User: The target is a bacterial polymerase beta nucleotidyltransferase domain-containing protein.

Target sequence: MNSDLSHETLIHRLQTFFVHNHEGIVCAYLYGSVARGEAHRDSDIDIAVLYVEEPPPTLDGLGLDLGSALEQYVGQPVDVAVLNRAPVDLVHRVLRDGQLLCDHNPSARIRFEVQARNAYFDLLPYLRQYRRVTRSSKP

Starting minibinder: SLRAAERRFRKVLRKLRREGPDVPASDFLELGRRVLRSFGVKDPERVPFDLRSLEGVEEYFDEVLEEIRRKLQ

Structure prediction before any mutation:
Amino acid sequence: MNSDLSHETLIHRLQTFFVHNHEGIVCAYLYGSVARGEAHRDSDIDIAVLYVEEPPPTLDGLGLDLGSALEQYVGQPVDVAVLNRAPVDLVHRVLRDGQLLCDHNPSARIRFEVQARNAYFDLLPYLRQYRRVTRSSKP
Amino acid sequence: SLRAAERRFRKVLRKLRREGPDVPASDFLELGRRVLRSFGVKDPERVPFDLRSLEGVEEYFDEVLEEIRRKLQ
């Protein structure tokens, strides 16, 4: 059909996935280049998920199996970030750019988002000092 | 496919760099073994890499892919 319908179709498929696959999940976000409308043909679909309880420190707890299930479901490469363990700067990027795909526990999601914003503000003076020393384009 | 295996290993390494290397060594060993078996390659007798370090996991994944490339020749 056209690219606009493909983008909306992708979002709808992702939302449908999380309706049926939500055990232990607080919420999930689409983020990154696909969420910003800047995706290339080679871009991964970036998904962030927040669990009710921090997953165990296993490969499954890093979202590897969820990523594989999503890839199989949508037919495109998917990368899953587990927000419970994610670095503060990654969480900030998800909340800044992300589109909410599901919200199964709004109170837990809101608490997480507030906590993440506070943690980012605590980090911010360090990031500004680092960028001045190493130039602003450093990862 | 081999490209899918490479992509999966790169994703694991990226996650370890972001989220830390607290994953048990046995998980990496089992992932490598599953990938080898999917290509009909036997498990190695020895894994001389420290799977408790990011560098060791990366070296192990590289060796797994190398064994598969040898099989596919």

Advisor: Every structure and outcome here is a computed prediction, and none rests on a binding measurement.

User: What do K11H in the binder's first helix and F28M in its second do?

Advisor: Together they are expected to hurt. Neither this design nor the starting one has a reliable binding pose, so contacts cannot explain why. The starting design remains the template, the best so far, on which the next design is built.

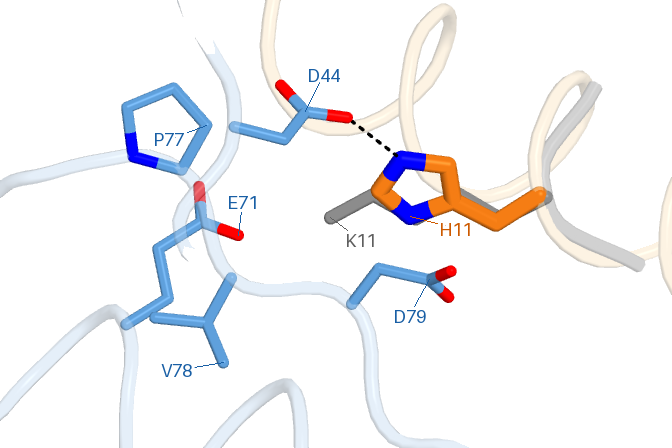
K11H near target Asp44, Glu71 and Asp79, with the old side chain gray, the new one orange and target residues blue. In every panel, a dashed line is a polar contact in that particular model; the text goes by what most predictions agree on, which may be fewer bonds.

User: And E19Y in the first helix, with V23I in the following loop?

Advisor: Predicted affinity increases greatly, and this becomes the template. A defined pose appears: Tyr19 lies against target Leu62, Arg85 and Ala86 and hydrogen bonds to the Val82 backbone, while Ile23 meets target Leu59 and Leu62. Both add nonpolar surface, which plausibly suits these leucines, though their shares cannot be separated.

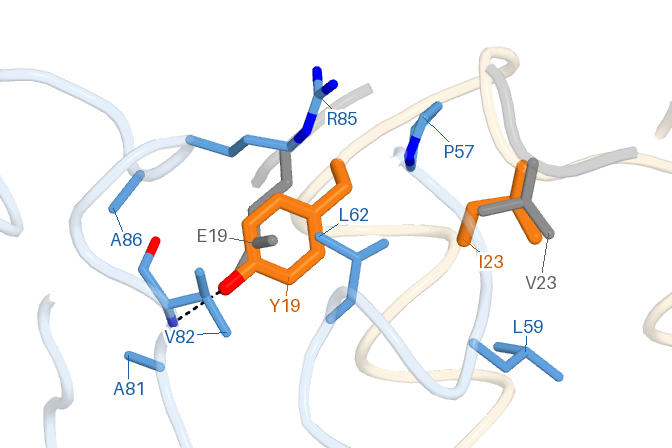
E19Y and V23I with target Leu59, Leu62, Val82, Arg85 and Ala86.

User: How about Y19F and I23L?

Advisor: The pair is strongly disfavored by the calculation, and the pose becomes uncertain. Phenylalanine lacks the hydroxyl for bonding to the target's Val82 backbone, and leucine branches differently from isoleucine. Either change could spoil the fit.

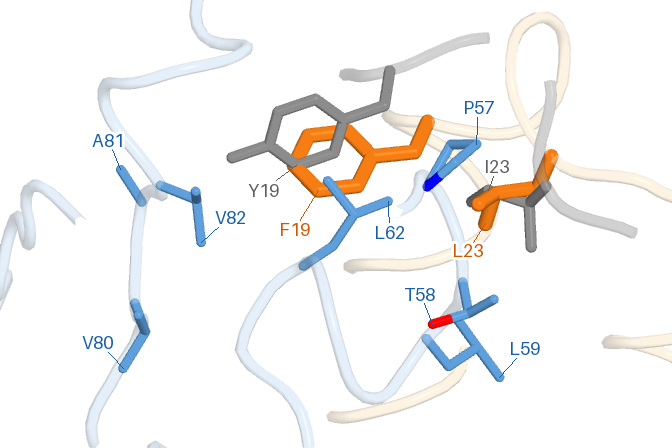
Y19F and I23L laid onto the template's pose, near target Leu59, Leu62 and Val82.

User: What about D27G and F28Y in the second helix?

Advisor: They are predicted to impair binding severely. Asp27 touches target Thr58 and hydrogen bonds to the Leu59 backbone, while Phe28 rests on Leu59. Gly27 only grazes that leucine and Tyr28 makes no lasting contact. Binder Leu31 reaches it instead, but the binder's loop loses target Pro57 and Thr58.

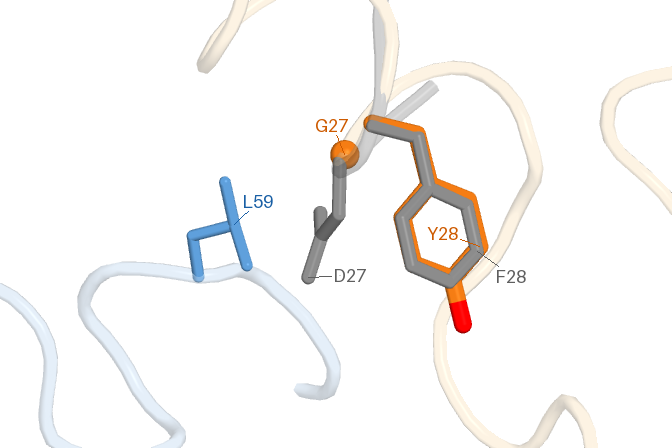
D27G and F28Y beside target Leu59, with the old binder laid onto the new pose.

User: And D22Y with P24Q, in the loop?

Advisor: Predicted affinity decreases sharply. In the template, Asp22 sits against target Pro57 and Pro24 against target Thr58; the variant has no dependable pose. Removing a rigid proline or adding a bulky ring may distort the loop.

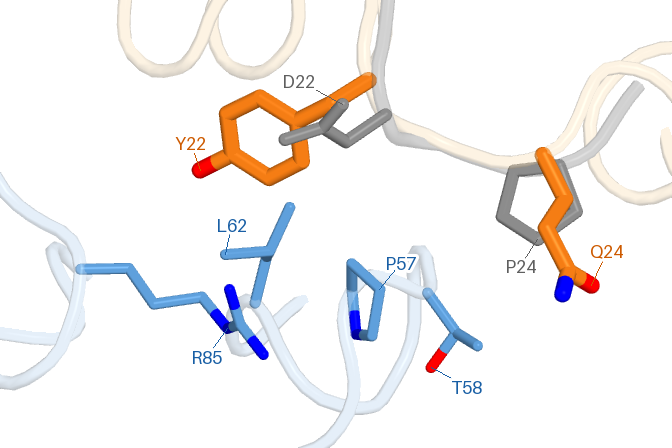
D22Y and P24Q near target Pro57 and Thr58.

User: What happens with I23Q and second-helix L31F?

Advisor: These are expected to hurt badly, leaving the pose unresolved. Polar glutamine is probably a poor replacement for Ile23 against target Leu59 and Leu62. Leu31 only brushes target Leu59, but a larger ring there could also interfere.

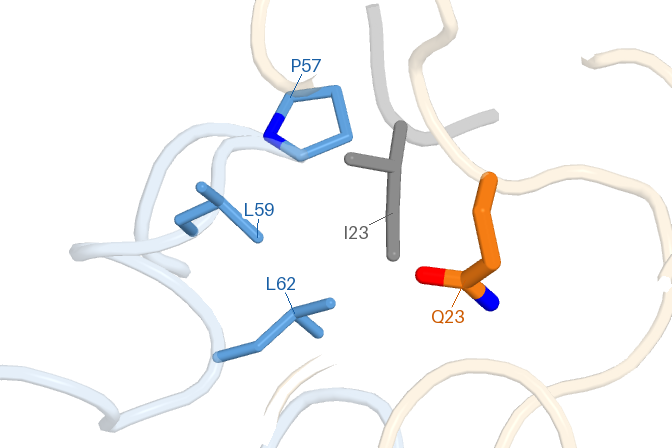
I23Q near target Leu59 and Leu62.

User: What does R8S do in the first helix?

Advisor: It is predicted to be neutral, so the template stays. Arg8 touches target Leu64, forms a salt bridge with Asp65 and hydrogen bonds to Ser68. Serine keeps none of this, suggesting that these contacts add little overall.

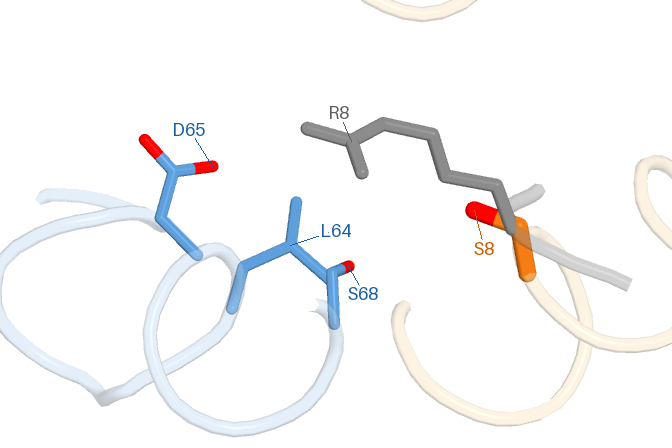
R8S with target Leu64, Asp65 and Ser68.

User: And R14A, further along that helix?

Advisor: This substitution is predicted to be deleterious. Arg14 forms salt bridges with target Asp44 and Asp79, whereas alanine makes no stable contact. As the only change, it suggests that a long, positive side chain matters beside these aspartates.

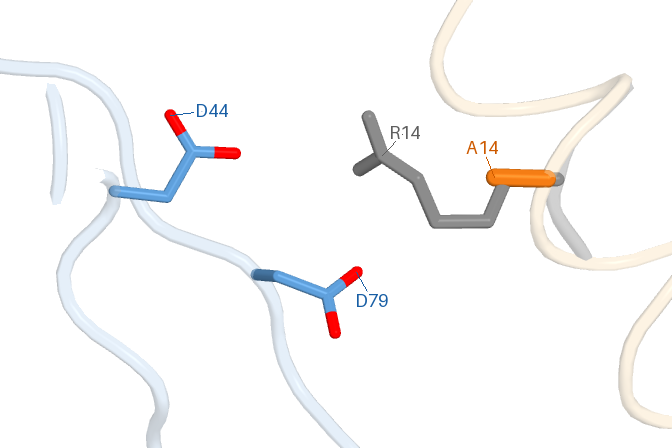
R14A with target Asp44 and Asp79.

User: How do R18W and Y19H fare?

Advisor: The calculation disfavors them. Trp18 trades arginine's salt bridge to target Asp79 and contact with Leu90 for contact with Pro87. His19 still meets target Leu62 and Arg85 but loses Ala86 and the Val82 backbone bond. Binder Arg14 also parts from target Asp44, so the cost may be spread out.

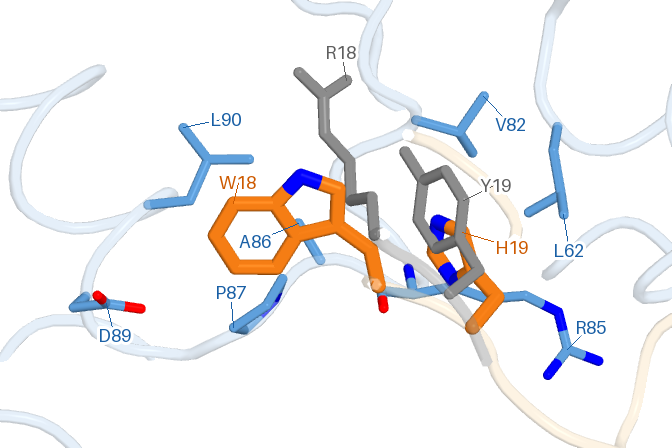
R18W and Y19H with target Leu62, Val82, Arg85, Pro87 and Leu90.

User: What about K15I in the first helix?

Advisor: It is predicted to improve binding, and the template now carries it. Lys15 lies against target Leu62 and Leu64 and hydrogen bonds to the Leu62 and Val80 backbones. Isoleucine gives up those bonds, keeps both leucines and adds Leu59. A nonpolar side chain seems to suit this cluster better than a charged one.

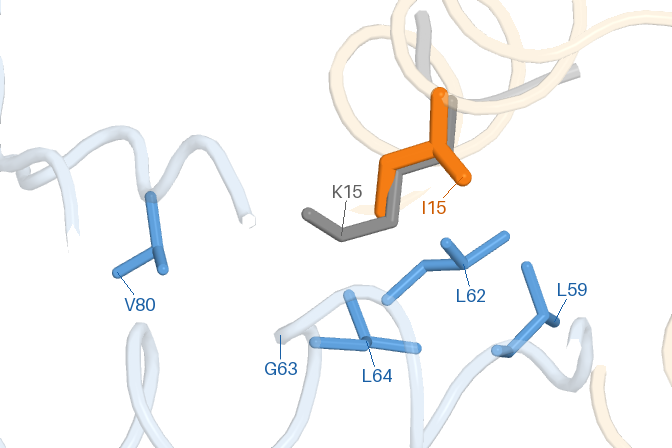
K15I with target Leu59, Leu62, Leu64 and Val80.

User: And R8I with A25P in the second helix?

Advisor: Predicted affinity is about unchanged, and neither is kept. Ile8 retains contact with target Leu64 but loses the polar links to Asp65 and Ser68, which again look dispensable. Position 25 has no persistent target contact as alanine or proline.

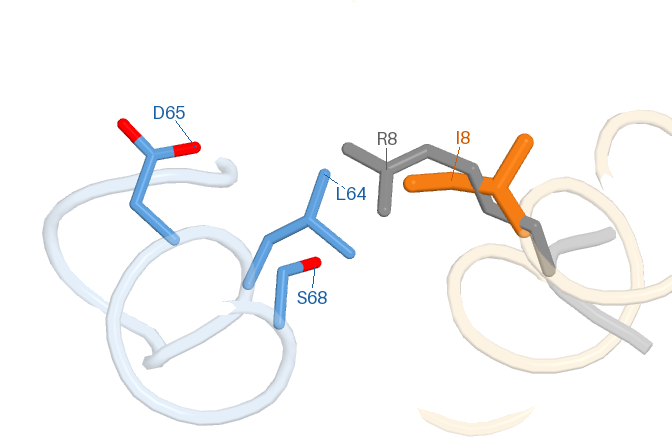
R8I with target Leu64, Asp65 and Ser68.

User: What do I15F and R18L do?

Advisor: They are predicted to be highly deleterious. Phe15 keeps only Leu62 of the target's leucine cluster, perhaps because its ring fits poorly. Leu18 touches target Pro87 but loses Arg18's salt bridge to Asp79, hydrogen bond to the Val80 backbone and contact with Leu90.

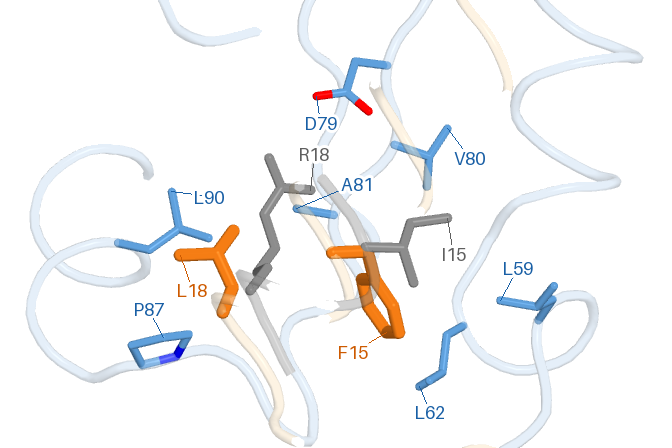
I15F and R18L with target Leu59, Leu62, Asp79, Val80 and Pro87.

User: How about K11N with D27I?

Advisor: A large decrease in affinity is predicted. Lys11 pairs with target Glu71 and hydrogen bonds to the Val78 backbone, while the shorter, neutral asparagine hardly reaches Val78. Ile27 touches target Thr58 and Leu59 but loses aspartate's backbone bond. The binder's loop also slips off target Pro57 and Thr58.

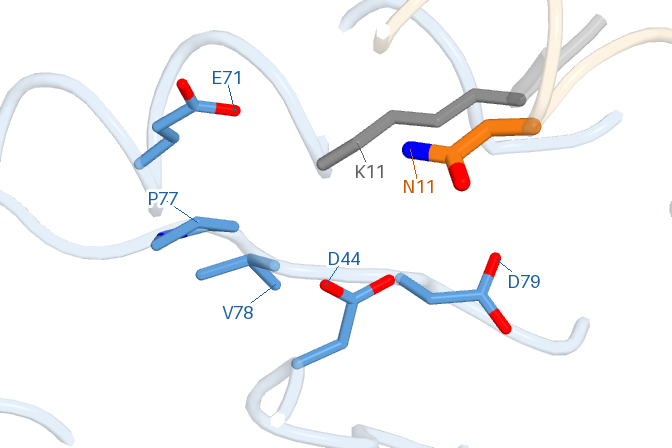
K11N near target Glu71 and Val78.

User: And R14F with R18S?

Advisor: This design is expected to hurt binding greatly. Phe14 still touches target Asp79 but cannot form salt bridges with it or Asp44. Ser18 also loses Asp79 and the Val80 backbone, only skimming target Pro87 and Leu90. The acidic patch is left without either arginine, a likely cause.

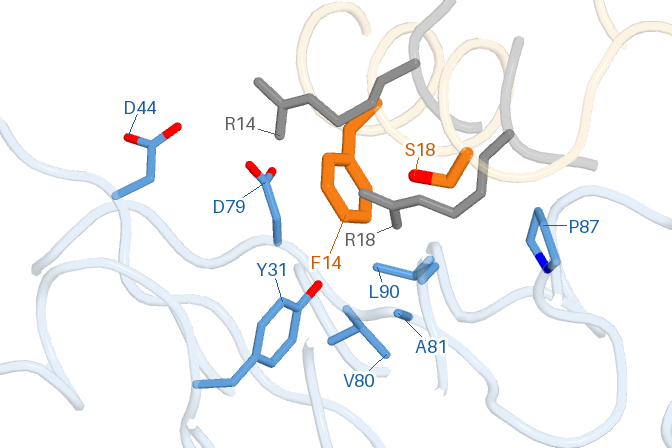
R14F and R18S with target Asp44, Asp79, Pro87 and Leu90.

User: What happens with K11E and P24D?

Advisor: The calculation strongly disfavors the pair. Glu11 puts a negative charge near target Glu71, probably turning attraction into repulsion. Asp24 loses proline's contact with target Thr58 and scarcely touches Pro57, which binder Asp22 also leaves.

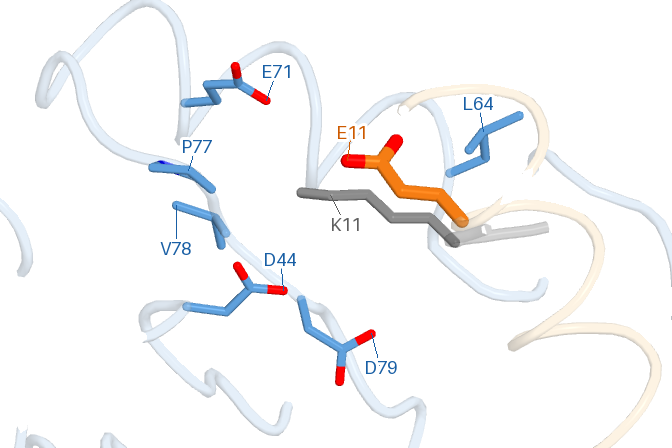
K11E near target Glu71, Val78 and Asp79.

User: And K11Y with Y19H?

Advisor: They are predicted to impair binding. Tyr11 gains contacts with target Leu64 and Asp79 and bonds to the Gly63 and Val80 backbones, but loses Glu71 and Val78. His19 bonds to the target's Arg85 backbone instead of Val82 and loses Ala86. Binder Arg8 and Arg14 shed contacts too, so the gains apparently fall short of the losses.

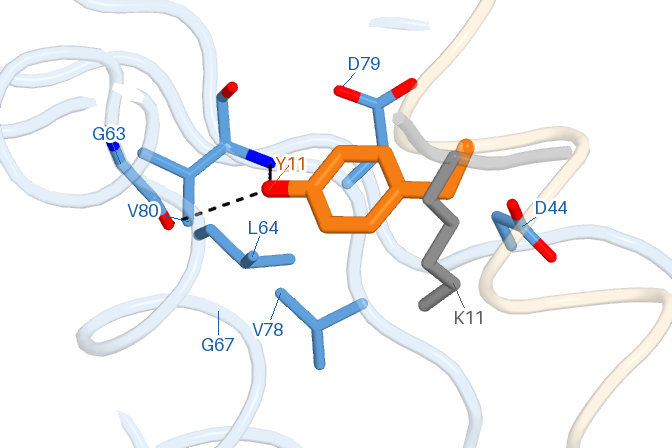
K11Y with target Gly63, Leu64, Asp79 and Val80.

User: What about Y19L and D27P?

Advisor: Predicted affinity drops steeply, and no credible pose remains. Neither new side chain can make its predecessor's hydrogen bond, to the target's Val82 and Leu59 backbones respectively. Proline may also disturb the second helix.

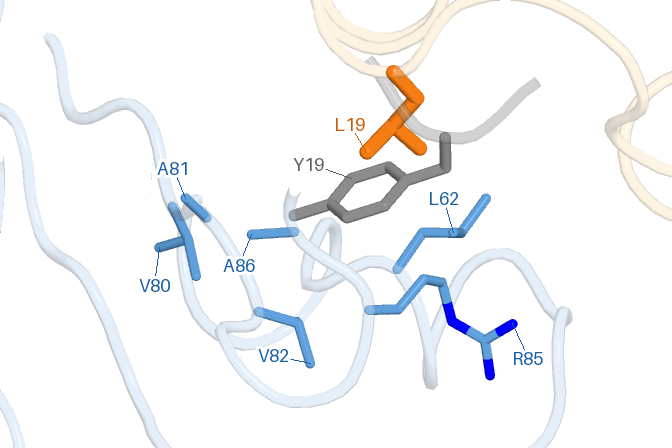
Y19L near target Leu62, Val82, Arg85 and Ala86.

User: How do K11R and V12A in the first helix fare?

Advisor: They are predicted to be beneficial, and both enter the template. Arg11 preserves lysine's links to target Glu71 and Val78, adds contact with Leu64 and Gly67, and takes over the Ser68 hydrogen bond from binder Arg8. Ala12 keeps target Leu59 but releases Leu64. Binder Leu31 now meets both leucines, and binder Arg7 reaches target Glu71. The smaller alanine may allow a closer fit, but neither substitution is tested alone.

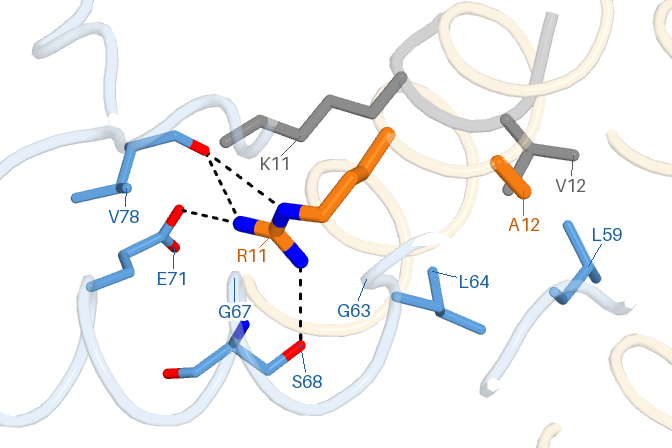
K11R and V12A with target Leu59, Leu64, Gly67, Ser68, Glu71 and Val78.

User: And Y19K with D27E?

Advisor: These are expected to hurt substantially. Lys19 bonds to the target's Arg85 backbone but loses tyrosine's packing and its Val82 bond, and binder Arg18 leaves target Leu90. Glu27 preserves aspartate's contacts, so position 19 is the likelier cause.

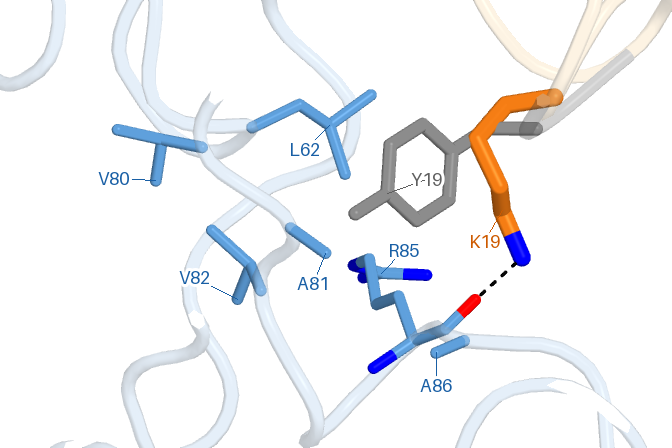
Y19K near target Leu62, Val82, Arg85 and Ala86.

User: Which design is best overall, and what does this target want?

Advisor: The best carries K11R, V12A, K15I, E19Y and V23I. Its modelled interface is confident, and its predicted binding is far better than the starting design's.

Final sequence: SLRAAERRFRRALRILRRYGPDIPASDFLELGRRVLRSFGVKDPERVPFDLRSLEGVEEYFDEVLEEIRRKLQ

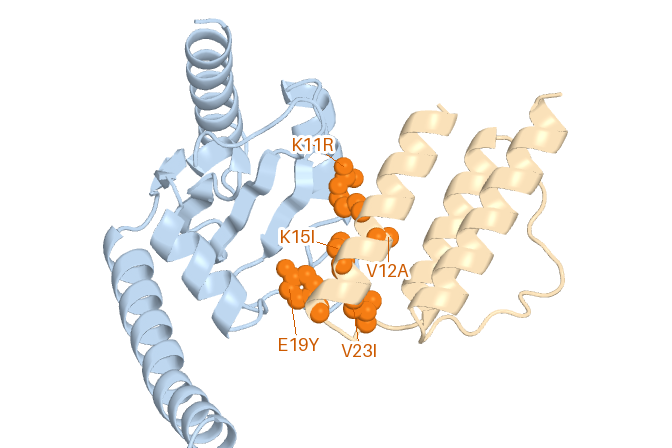
The final complex, with the target pale blue, the binder pale orange and side chains that differ from the start as orange spheres.

The predictions favor nonpolar side chains over target Leu59, Leu62 and Leu64: isoleucine at binder positions 15 and 23, supported by Ala12, Phe28 and Leu31. They also favor long, positive side chains along the first helix, with Arg11 facing target Glu71, Arg14 bridging Asp44 and Asp79, and Arg18 meeting Asp79. Binder Tyr19 combines ring packing with a bond to the target's Val82 backbone, and binder Asp27 bonds to its Leu59 backbone. Positions 8 and 25 appear tolerant.

The calculations argue against a negative charge at binder position 11, removing the arginines at 14 and 18, replacing Tyr19, or disturbing the loop at 22 to 24. Most of that evidence comes from paired substitutions, so the clearest individual preferences are arginine over alanine at 14 and isoleucine over lysine at 15.